User: My target is the head-to-tail stopper of an unclassified Caudoviricetes phage, and my binder is an antibody Fv.

Target: MSRGEPVIVHRGPRYDRFGNTIDGGGDVTVRGVVAPGAASRWAESVRDGRSIAYTVFITGQPRDIDTGDAVAIGADDLVTIRDARELSIVVNDWRSPWTARRGLELVALGGVG

Starting antibody: VH: EVQLVESGGGLVQPGGSLRLSCAASGFTVSSYYMSWVRQAPGKGLEWVSVITDDGGIYYADSVKGRFTISRHNSKNTLYLQMNSLRAEDTAVYYCARDDEDGQVWGQGTTVTVSS VL: DIVMTQSPSFLSASVGDRVTITCRASQGGFTIIAWYQQKPGKAPKLLIYATSDLASGVPSRFSGSGSGTEFTLTISSLQPEDFATYYCQQDNKESVPTFGQGTKLEIK

Backbone model:
């Protein structure tokens, strides 16, 4: 695989401020470059005492590998990497100050149910 | 057709100044990350400076305080003002546009700093 | 700054060979890599971005891989137009982009 490895995102439902469902959620698979532990100073700064299992980099718009559809990933979602347990995440909109490269940095944290 | 053409290189004494230009066609320079990258004779590539699409400006430590990147929107041109030039600034200077999935490079312009 | 070290610095190969060039970063954890091809007297050409993604118009015989501190560019079947110097470049949000010292790929 030339573009990273599969990461399963367990997406929760999303609501507007009036309680209407915007997005029903559900599992999708995206591709990401996975590093064990903290891969950046930002990752260390956001763990808040929890262990970091993985840091995931997704370049550009995350997309469902099966459909090609754009995928929203947020702080209430969980991830599964390499068939491990579901992990909570902290999401950073990754943006190089030097190049036009953009994407998401996901910090997958240990100790969440 | 997208093109970048550098000019303004030449021979200059240490301590001197030069202004490099990068004329763009086929796109608007202010809409993109625009960079200067240099290559000393027989050496590898060195990133020099960037001006981002939202106006952020960054420099390599080796040129901070001596070089100034800028752009002129009505002329659609990127500039590099080089002051207090040193022998180690001798290089071919390229301008480049950076996209998420691609790049456009100019042909380069040669700067030689020598007594 | 992150120092990028390429291996080998010089490589001699024949048309049709499989070629692998390695780039190692001085700091671990992550790094997104770009690979460039440069022919004499020409500007560099982007081959690979985001470690493994082919740039537009680049032949599929080029591939990139790696993670952490070690990254590779592979040419699966070398063609006459592939004899050039190759550079890796790190790209991360926390430091200036830096290039490897280059690998010159020559005939035989």
């Amino acid at each position: 695989m030339s573009r990273g490895e599969p990461v399963i995102v367990h997406r929760g439902p999303r609501y507007d401020r009036f309680g209407n469902t915007i997005d029903g959620g559900g599992d999708v698979t995206v591709r990401g470059v996975v590093a064990p532990g903290a891969a950046s100073r930002w990752a260390e700064s956001v763990r808040d005492g929890r262990s970091i299992a993985y840091t995931v980099f997704i370049t550009g718009q995350p997309r469902d590998i099966d459909t090609g559809d754009a995928v929203a990933i947020g702080a209430d979602d969980l991830v599964t990497i390499r068939d491990a347990r579901e992990l909570s995440i902290v999401v950073n909109d990754w943006r190089s100050p030097w190049t036009a490269r953009r994407g998401l940095e996901l910090v997958a944290l240990g100790g969440v149910g | 057709e997208v093109q970048l053409v550098e000019s303004g290189g030449g021979l200059v004494q240490p301590g001197g100044s030069l202004r490099l230009s990068c004329a763009a066609s086929g796109f608007t320079v202010s809409s993109y990350y625009m960079s200067w990258v240099r290559q000393a004779p027989g050496k590898g590539l060195e990133w020099v400076s960037v001006i981002t699409d939202d106006g952020g400006i960054y420099y390599a430590d080796s040129v901070k305080g001596r070089f100034t990147i800028s752009r002129h929107n009505s002329k659609n041109t990127l500039y590099l003002q080089m002051n207090s030039l040193r022998a180690e600034d001798t290089a071919v200077y390229y301008c480049a546009r950076d996209d998420e999935d691609g790049q456009v490079w100019g042909q380069g312009t040669t700067v030689t700093v020598s007594s | 700054d992150i120092v990028m070290t390429q291996s080998p610095s010089f490589l001699s190969a024949s048309v049709g060979d499989r070629v692998t060039i390695t780039c190692r970063a001085s700091q671990g954890g992550f790094t997104i890599i770009a690979w460039y091809q440069q022919k004499p007297g020409k500007a560099p050409k982007l081959l690979i971005y985001a470690t493994s993604d082919l740039a537009s118009g680049v032949p599929s015989r080029f591939s990139g891989s790696g993670s952490g501190t070690e990254f590779t560019l592979t040419i699966s079947s070398l063609q006459p137009e592939d004899f050039a110097t190759y550079y890796c470049q790190q790209d991360n949000k926390e430091s200036v982009p830096t290039f490897g010292q280059g690998t010159k790929l020559e005939i035989k």

Where is the site?

Advisor: It centres on target residues Trp94 to Arg101, with Trp98 gripped by both antibody chains. The light chain also reaches target Ser2, Phe57 and Thr59. Numbering is sequential along each chain. Every structure and binding effect here is computed, not measured.

User: Does heavy-chain Asp99→Thr / light-chain Gly29→Val / light-chain Ser52→Phe push affinity up or down?

Advisor: Up, by prediction, making this mutant the current lead. Light-chain Phe52 keeps serine's contact with target Ser2 and adds packing and a backbone hydrogen bond to Arg3. Heavy-chain Thr99 loses a backbone hydrogen bond to target Arg101, while light-chain Val29 only grazes the surface. No substitution can be credited alone.

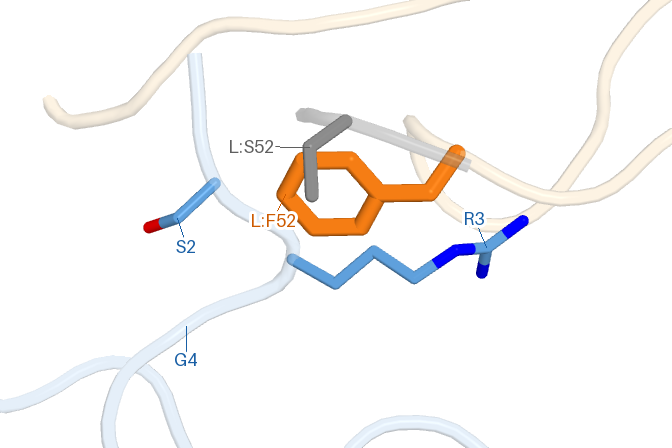
Light-chain Ser52→Phe, old side chain gray and new orange, with target Ser2, Arg3 and Gly4 in blue. These views use one predicted model apiece and draw its polar contacts as dashes; some don't hold up in repeat predictions, and the text doesn't count them.

User: Does binding survive light-chain Val29→Ile intact?

Advisor: Yes, predicted binding is about the same, so valine stays. Valine brushes target Ala35 and Ala39, and isoleucine finds no lasting contact, suggesting a peripheral position.

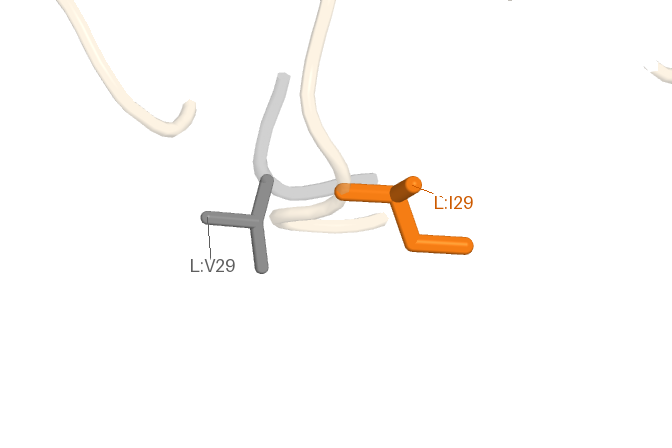
Light-chain Val29→Ile, with the old binder laid onto the new pose.

User: What is the net effect of heavy-chain Asp53→Gly / light-chain Phe52→Leu / light-chain Glu94→Arg?

Advisor: A large predicted loss. The mutant cannot be placed reliably, so its contacts are unknown. Removing heavy-chain Asp53's salt bridge to target Arg95, or the ring against target Ser2 and Arg3, could contribute.

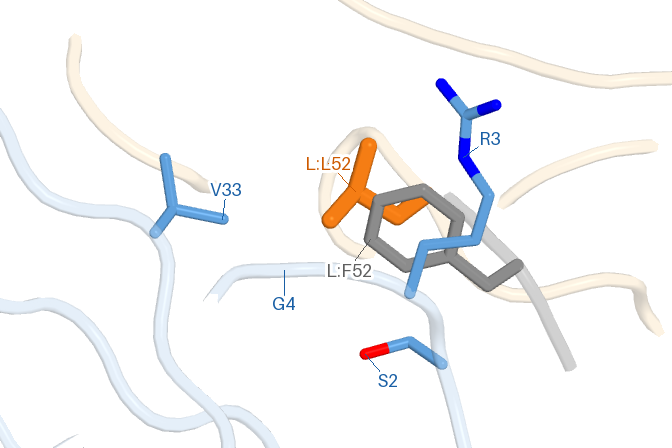
Light-chain Phe52→Leu with target Ser2, Arg3, Gly4 and Val33.

User: Which way does light-chain Pro97→Asn move affinity?

Advisor: Down, in the model. Proline rests against target Trp98 and Thr99, whereas asparagine keeps only Trp98, and light-chain Phe30 and Ile32 lose some packing. A compact, nonpolar ring probably fits better here.

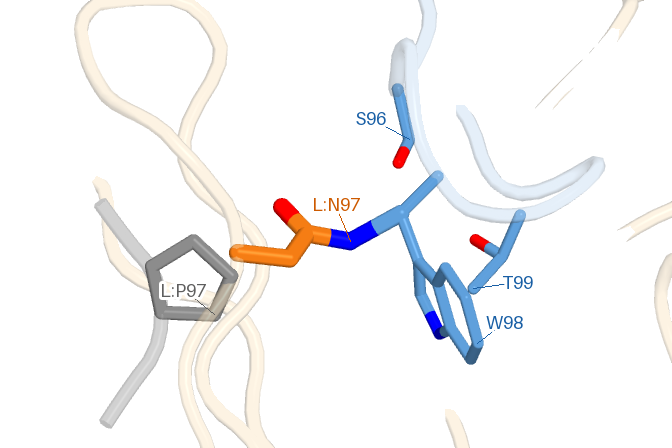
Light-chain Pro97→Asn with target Ser96, Trp98 and Thr99.

User: Does binding withstand heavy-chain Val50→Pro?

Advisor: Yes, with essentially no predicted change, and the current lead stands. Both small, nonpolar residues sit against target Trp98, which may explain the tolerance.

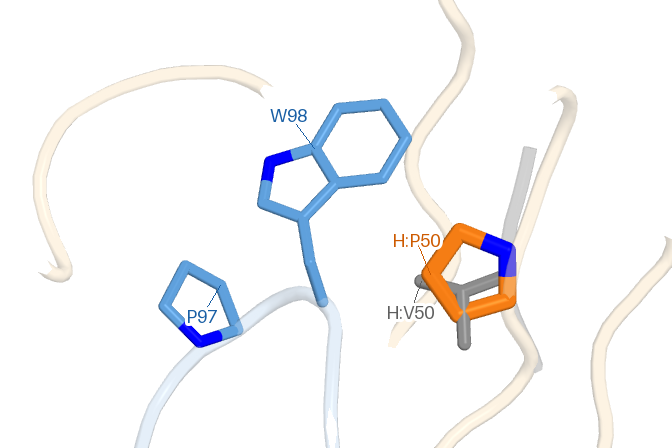
Heavy-chain Val50→Pro with target Pro97 and Trp98.

User: What does heavy-chain Tyr33→Asn do overall?

Advisor: It weakens predicted binding. Tyrosine hydrogen-bonds to target Arg95 and the Ser96 backbone while lying against Trp98, Thr99 and Ala100. Asparagine is probably too short to span that stretch, though no dependable structure confirms this.

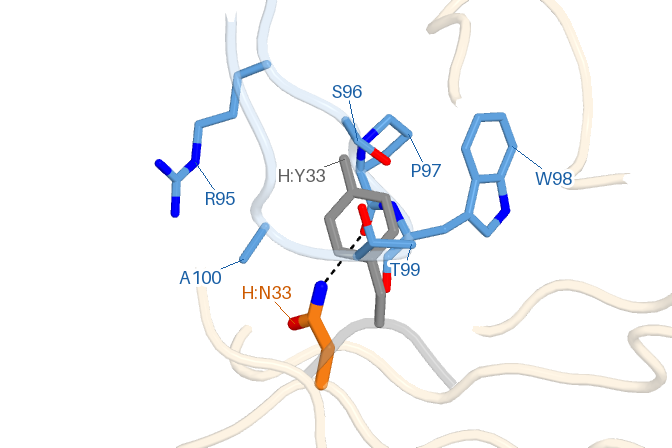
Heavy-chain Tyr33→Asn with target Arg95 through Ala100.

User: Does heavy-chain Asp98→Asn raise or lower affinity?

Advisor: It raises predicted affinity and joins the current lead. Aspartate forms a salt bridge with target Arg101 and a hydrogen bond to the Ala100 backbone. Neutral asparagine gives these up and settles against target Thr99, which heavy-chain Trp47 now touches too. Perhaps burying the charge costs more than those bonds repay.

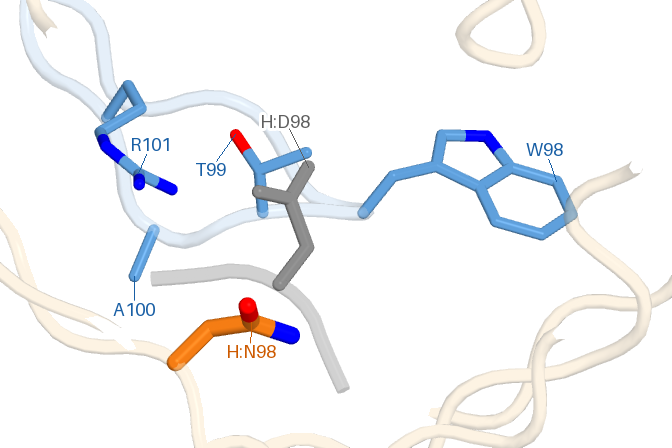
Heavy-chain Asp98→Asn with target Trp98 through Arg101.

User: Does binding hold up under light-chain Tyr49→Arg?

Advisor: No, it is predicted to weaken sharply. This framework tyrosine lies against target Arg101. The mutant's placement is uncertain, but swapping an aromatic face for a positive charge plausibly repels that arginine.

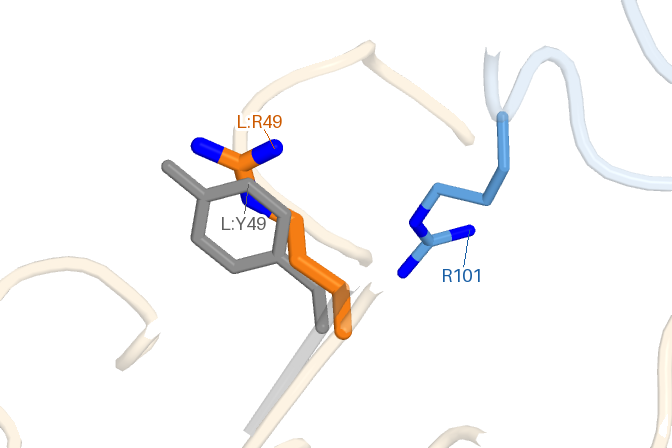
Light-chain Tyr49→Arg, overlaid on the earlier pose, with target Arg101.

User: What is the net result of light-chain Ala50→Pro?

Advisor: A loss in computed binding. Alanine nestles against target Thr59 and hydrogen-bonds to it through its backbone. Proline hardly reaches it, and its lack of an amide hydrogen may explain the missing bond.

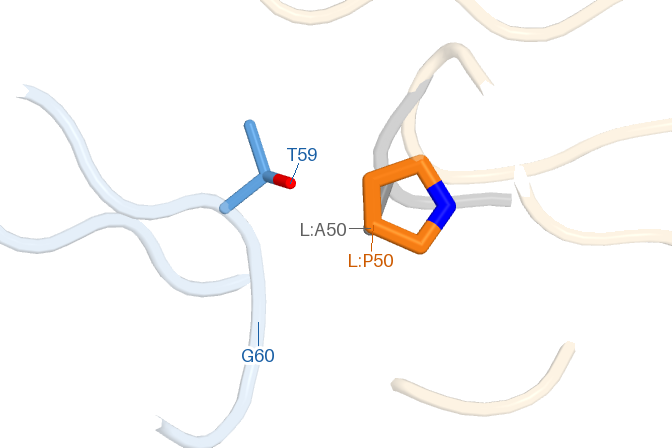
Light-chain Ala50→Pro with target Thr59 and Gly60.

User: Does affinity rise or fall with heavy-chain Tyr33→His / light-chain Phe30→Trp / light-chain Pro97→Trp?

Advisor: It falls steeply in the prediction, with no trustworthy pose. The original residues respectively touch target Pro97 and Ala100, Phe57, and Trp98 and Thr99. Two bulky tryptophans may crowd the interface, but the three effects cannot be separated.

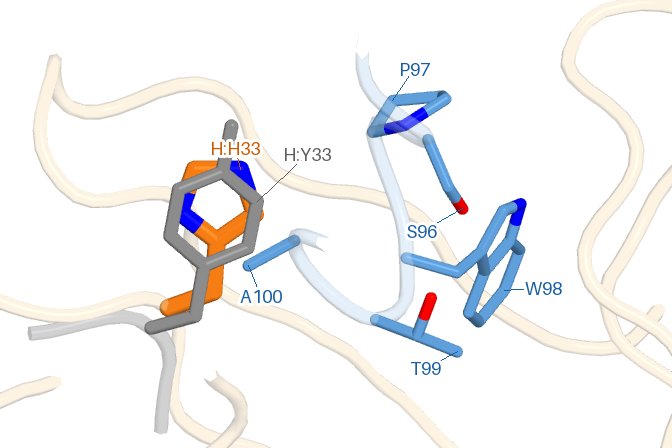
Heavy-chain Tyr33→His, overlaid on the earlier pose, with target Ser96 through Ala100.

User: Is binding preserved with light-chain Asp91→Glu?

Advisor: No, modelled binding weakens. Glutamate keeps the hydrogen bonds to target Ser96 and Thr99 and even adds a salt bridge to Arg101, so its own contacts don't explain the result. Light-chain Pro97 loses touch with target Thr99, hinting that the extra length disturbs its neighbours.

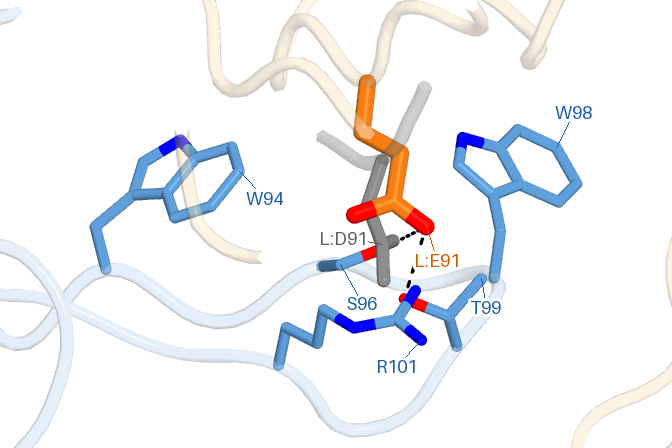
Light-chain Asp91→Glu with target Ser96, Thr99 and Arg101.

User: What is the overall effect of heavy-chain Gly102→Thr / light-chain Val29→Tyr / light-chain Phe52→Ser?

Advisor: A large loss in expected binding. Light-chain Tyr29 gains packing against target Ala35 and Ala39, but light-chain Ser52 lets go of target Ser2, and light-chain Ala50 loses its hydrogen bond to target Thr59. Heavy-chain Thr102 lacks glycine's faint contact with target Arg101. Any of the three could be responsible.

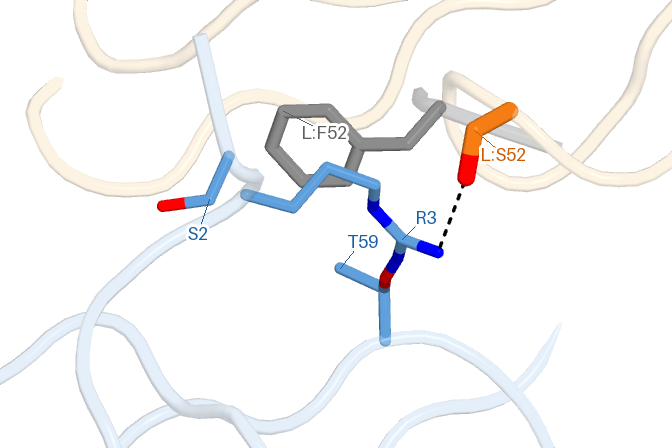
Light-chain Phe52→Ser with target Ser2, Arg3 and Thr59.

User: Does light-chain Lys93→Glu send affinity up or down?

Advisor: Up, as computed, and this becomes the current lead. Glutamate retains lysine's packing against target Trp94 and adds a hydrogen bond to Asn92, whose amide probably suits a carboxylate partner. Light-chain Phe30 also gains contact with target Thr59.

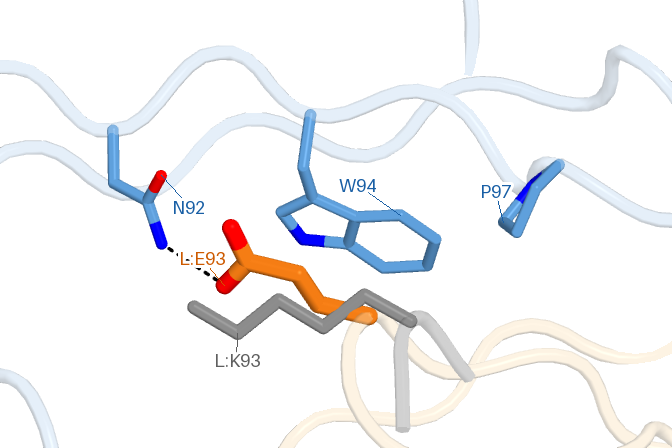
Light-chain Lys93→Glu with target Asn92, Trp94 and Pro97.

User: Does binding survive light-chain Glu94→Tyr?

Advisor: Yes, and it is predicted to improve, so tyrosine is carried forward. Glutamate has no stable partner, whereas the ring lies against target Arg41. Aromatic faces pair well with arginine, which may account for the gain.

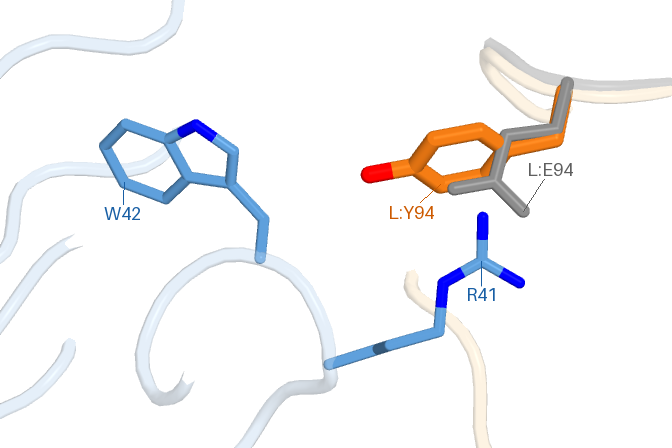
Light-chain Glu94→Tyr with target Arg41 and Trp42.

User: On balance, what does heavy-chain Tyr58→Asn do?

Advisor: It reduces predicted binding. Tyrosine covers target Pro97 and Trp98. Asparagine still touches Trp98 but trades the Pro97 packing for a hydrogen bond to that residue's backbone, apparently a poor exchange.

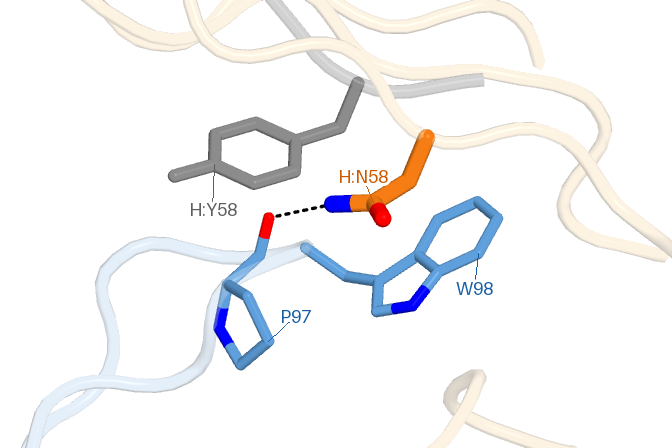
Heavy-chain Tyr58→Asn with target Pro97 and Trp98.

User: In which direction does light-chain Thr31→Pro push affinity?

Advisor: Far down, the model predicts. Threonine has no persistent contact, and proline gains target Val33 and Phe57. However, light-chain Phe30 leaves target Thr59, and heavy-chain Glu100 loses its bonds to target Gln61 and Arg95. Proline may reshape the loop and shift the antibody.

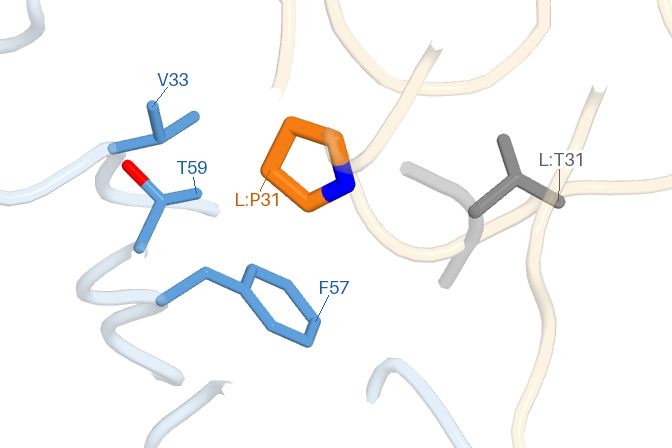
Light-chain Thr31→Pro, the old binder overlaid on the new pose, with target Val33, Phe57 and Thr59.

User: Does binding stay intact with heavy-chain Tyr33→Ser?

Advisor: No, predicted binding drops greatly, and no reliable pose emerges. In the current lead, tyrosine presses against target Pro97 and Ala100. Like asparagine, serine probably cannot replace the ring's broad surface.

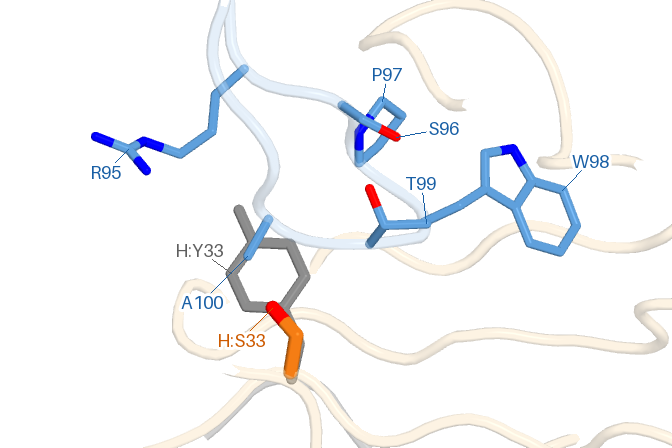
Heavy-chain Tyr33→Ser, overlaid on the earlier pose, with target Arg95 through Ala100.

User: Which design comes out best?

Advisor: The one combining heavy-chain Asp98→Asn / Asp99→Thr with light-chain Gly29→Val / Ser52→Phe / Lys93→Glu / Glu94→Tyr. Its predicted binding is far better than at the start, and its interface is modelled with confidence.

Its sequence: VH: EVQLVESGGGLVQPGGSLRLSCAASGFTVSSYYMSWVRQAPGKGLEWVSVITDDGGIYYADSVKGRFTISRHNSKNTLYLQMNSLRAEDTAVYYCARNTEDGQVWGQGTTVTVSS VL: DIVMTQSPSFLSASVGDRVTITCRASQGVFTIIAWYQQKPGKAPKLLIYATFDLASGVPSRFSGSGSGTEFTLTISSLQPEDFATYYCQQDNEYSVPTFGQGTKLEIK

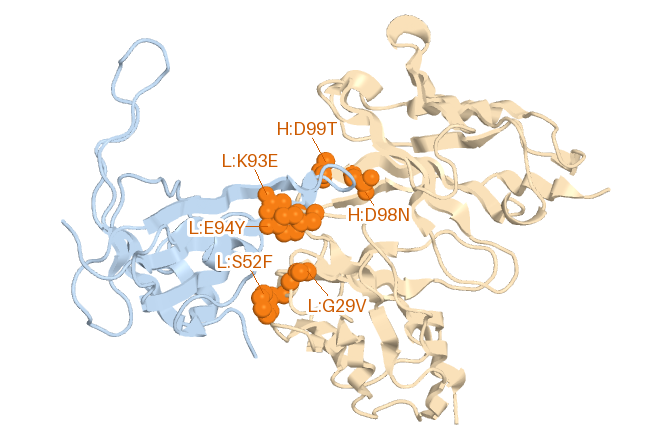
The final complex, target pale blue and antibody pale orange, with substituted side chains as orange spheres.

User: What does this target want from a binder?

Advisor: The predictions favor aromatic and compact nonpolar side chains around target Pro97 to Ala100: heavy-chain Tyr33, Trp47, Val50 and Tyr58, with light-chain Val96 and Pro97. They also favor rings against arginines, with light-chain Tyr94 meeting target Arg41 and, less certainly, light-chain Phe52 meeting target Arg3. Light-chain Phe30 and Ile32 cover the strands around target Thr59 and Trp94.

Among polar residues, they prefer neutral asparagine at heavy-chain 98, short aspartate at light-chain 91 for target Ser96 and Thr99, and glutamate at light-chain 93 for target Asn92.

They disfavor small polar replacements for heavy-chain Tyr33 or Tyr58, arginine in place of light-chain Tyr49 near target Arg101, and proline at light-chain 31 or 50. An added hydrogen bond or salt bridge is no guarantee of better predicted binding when nearby packing is lost.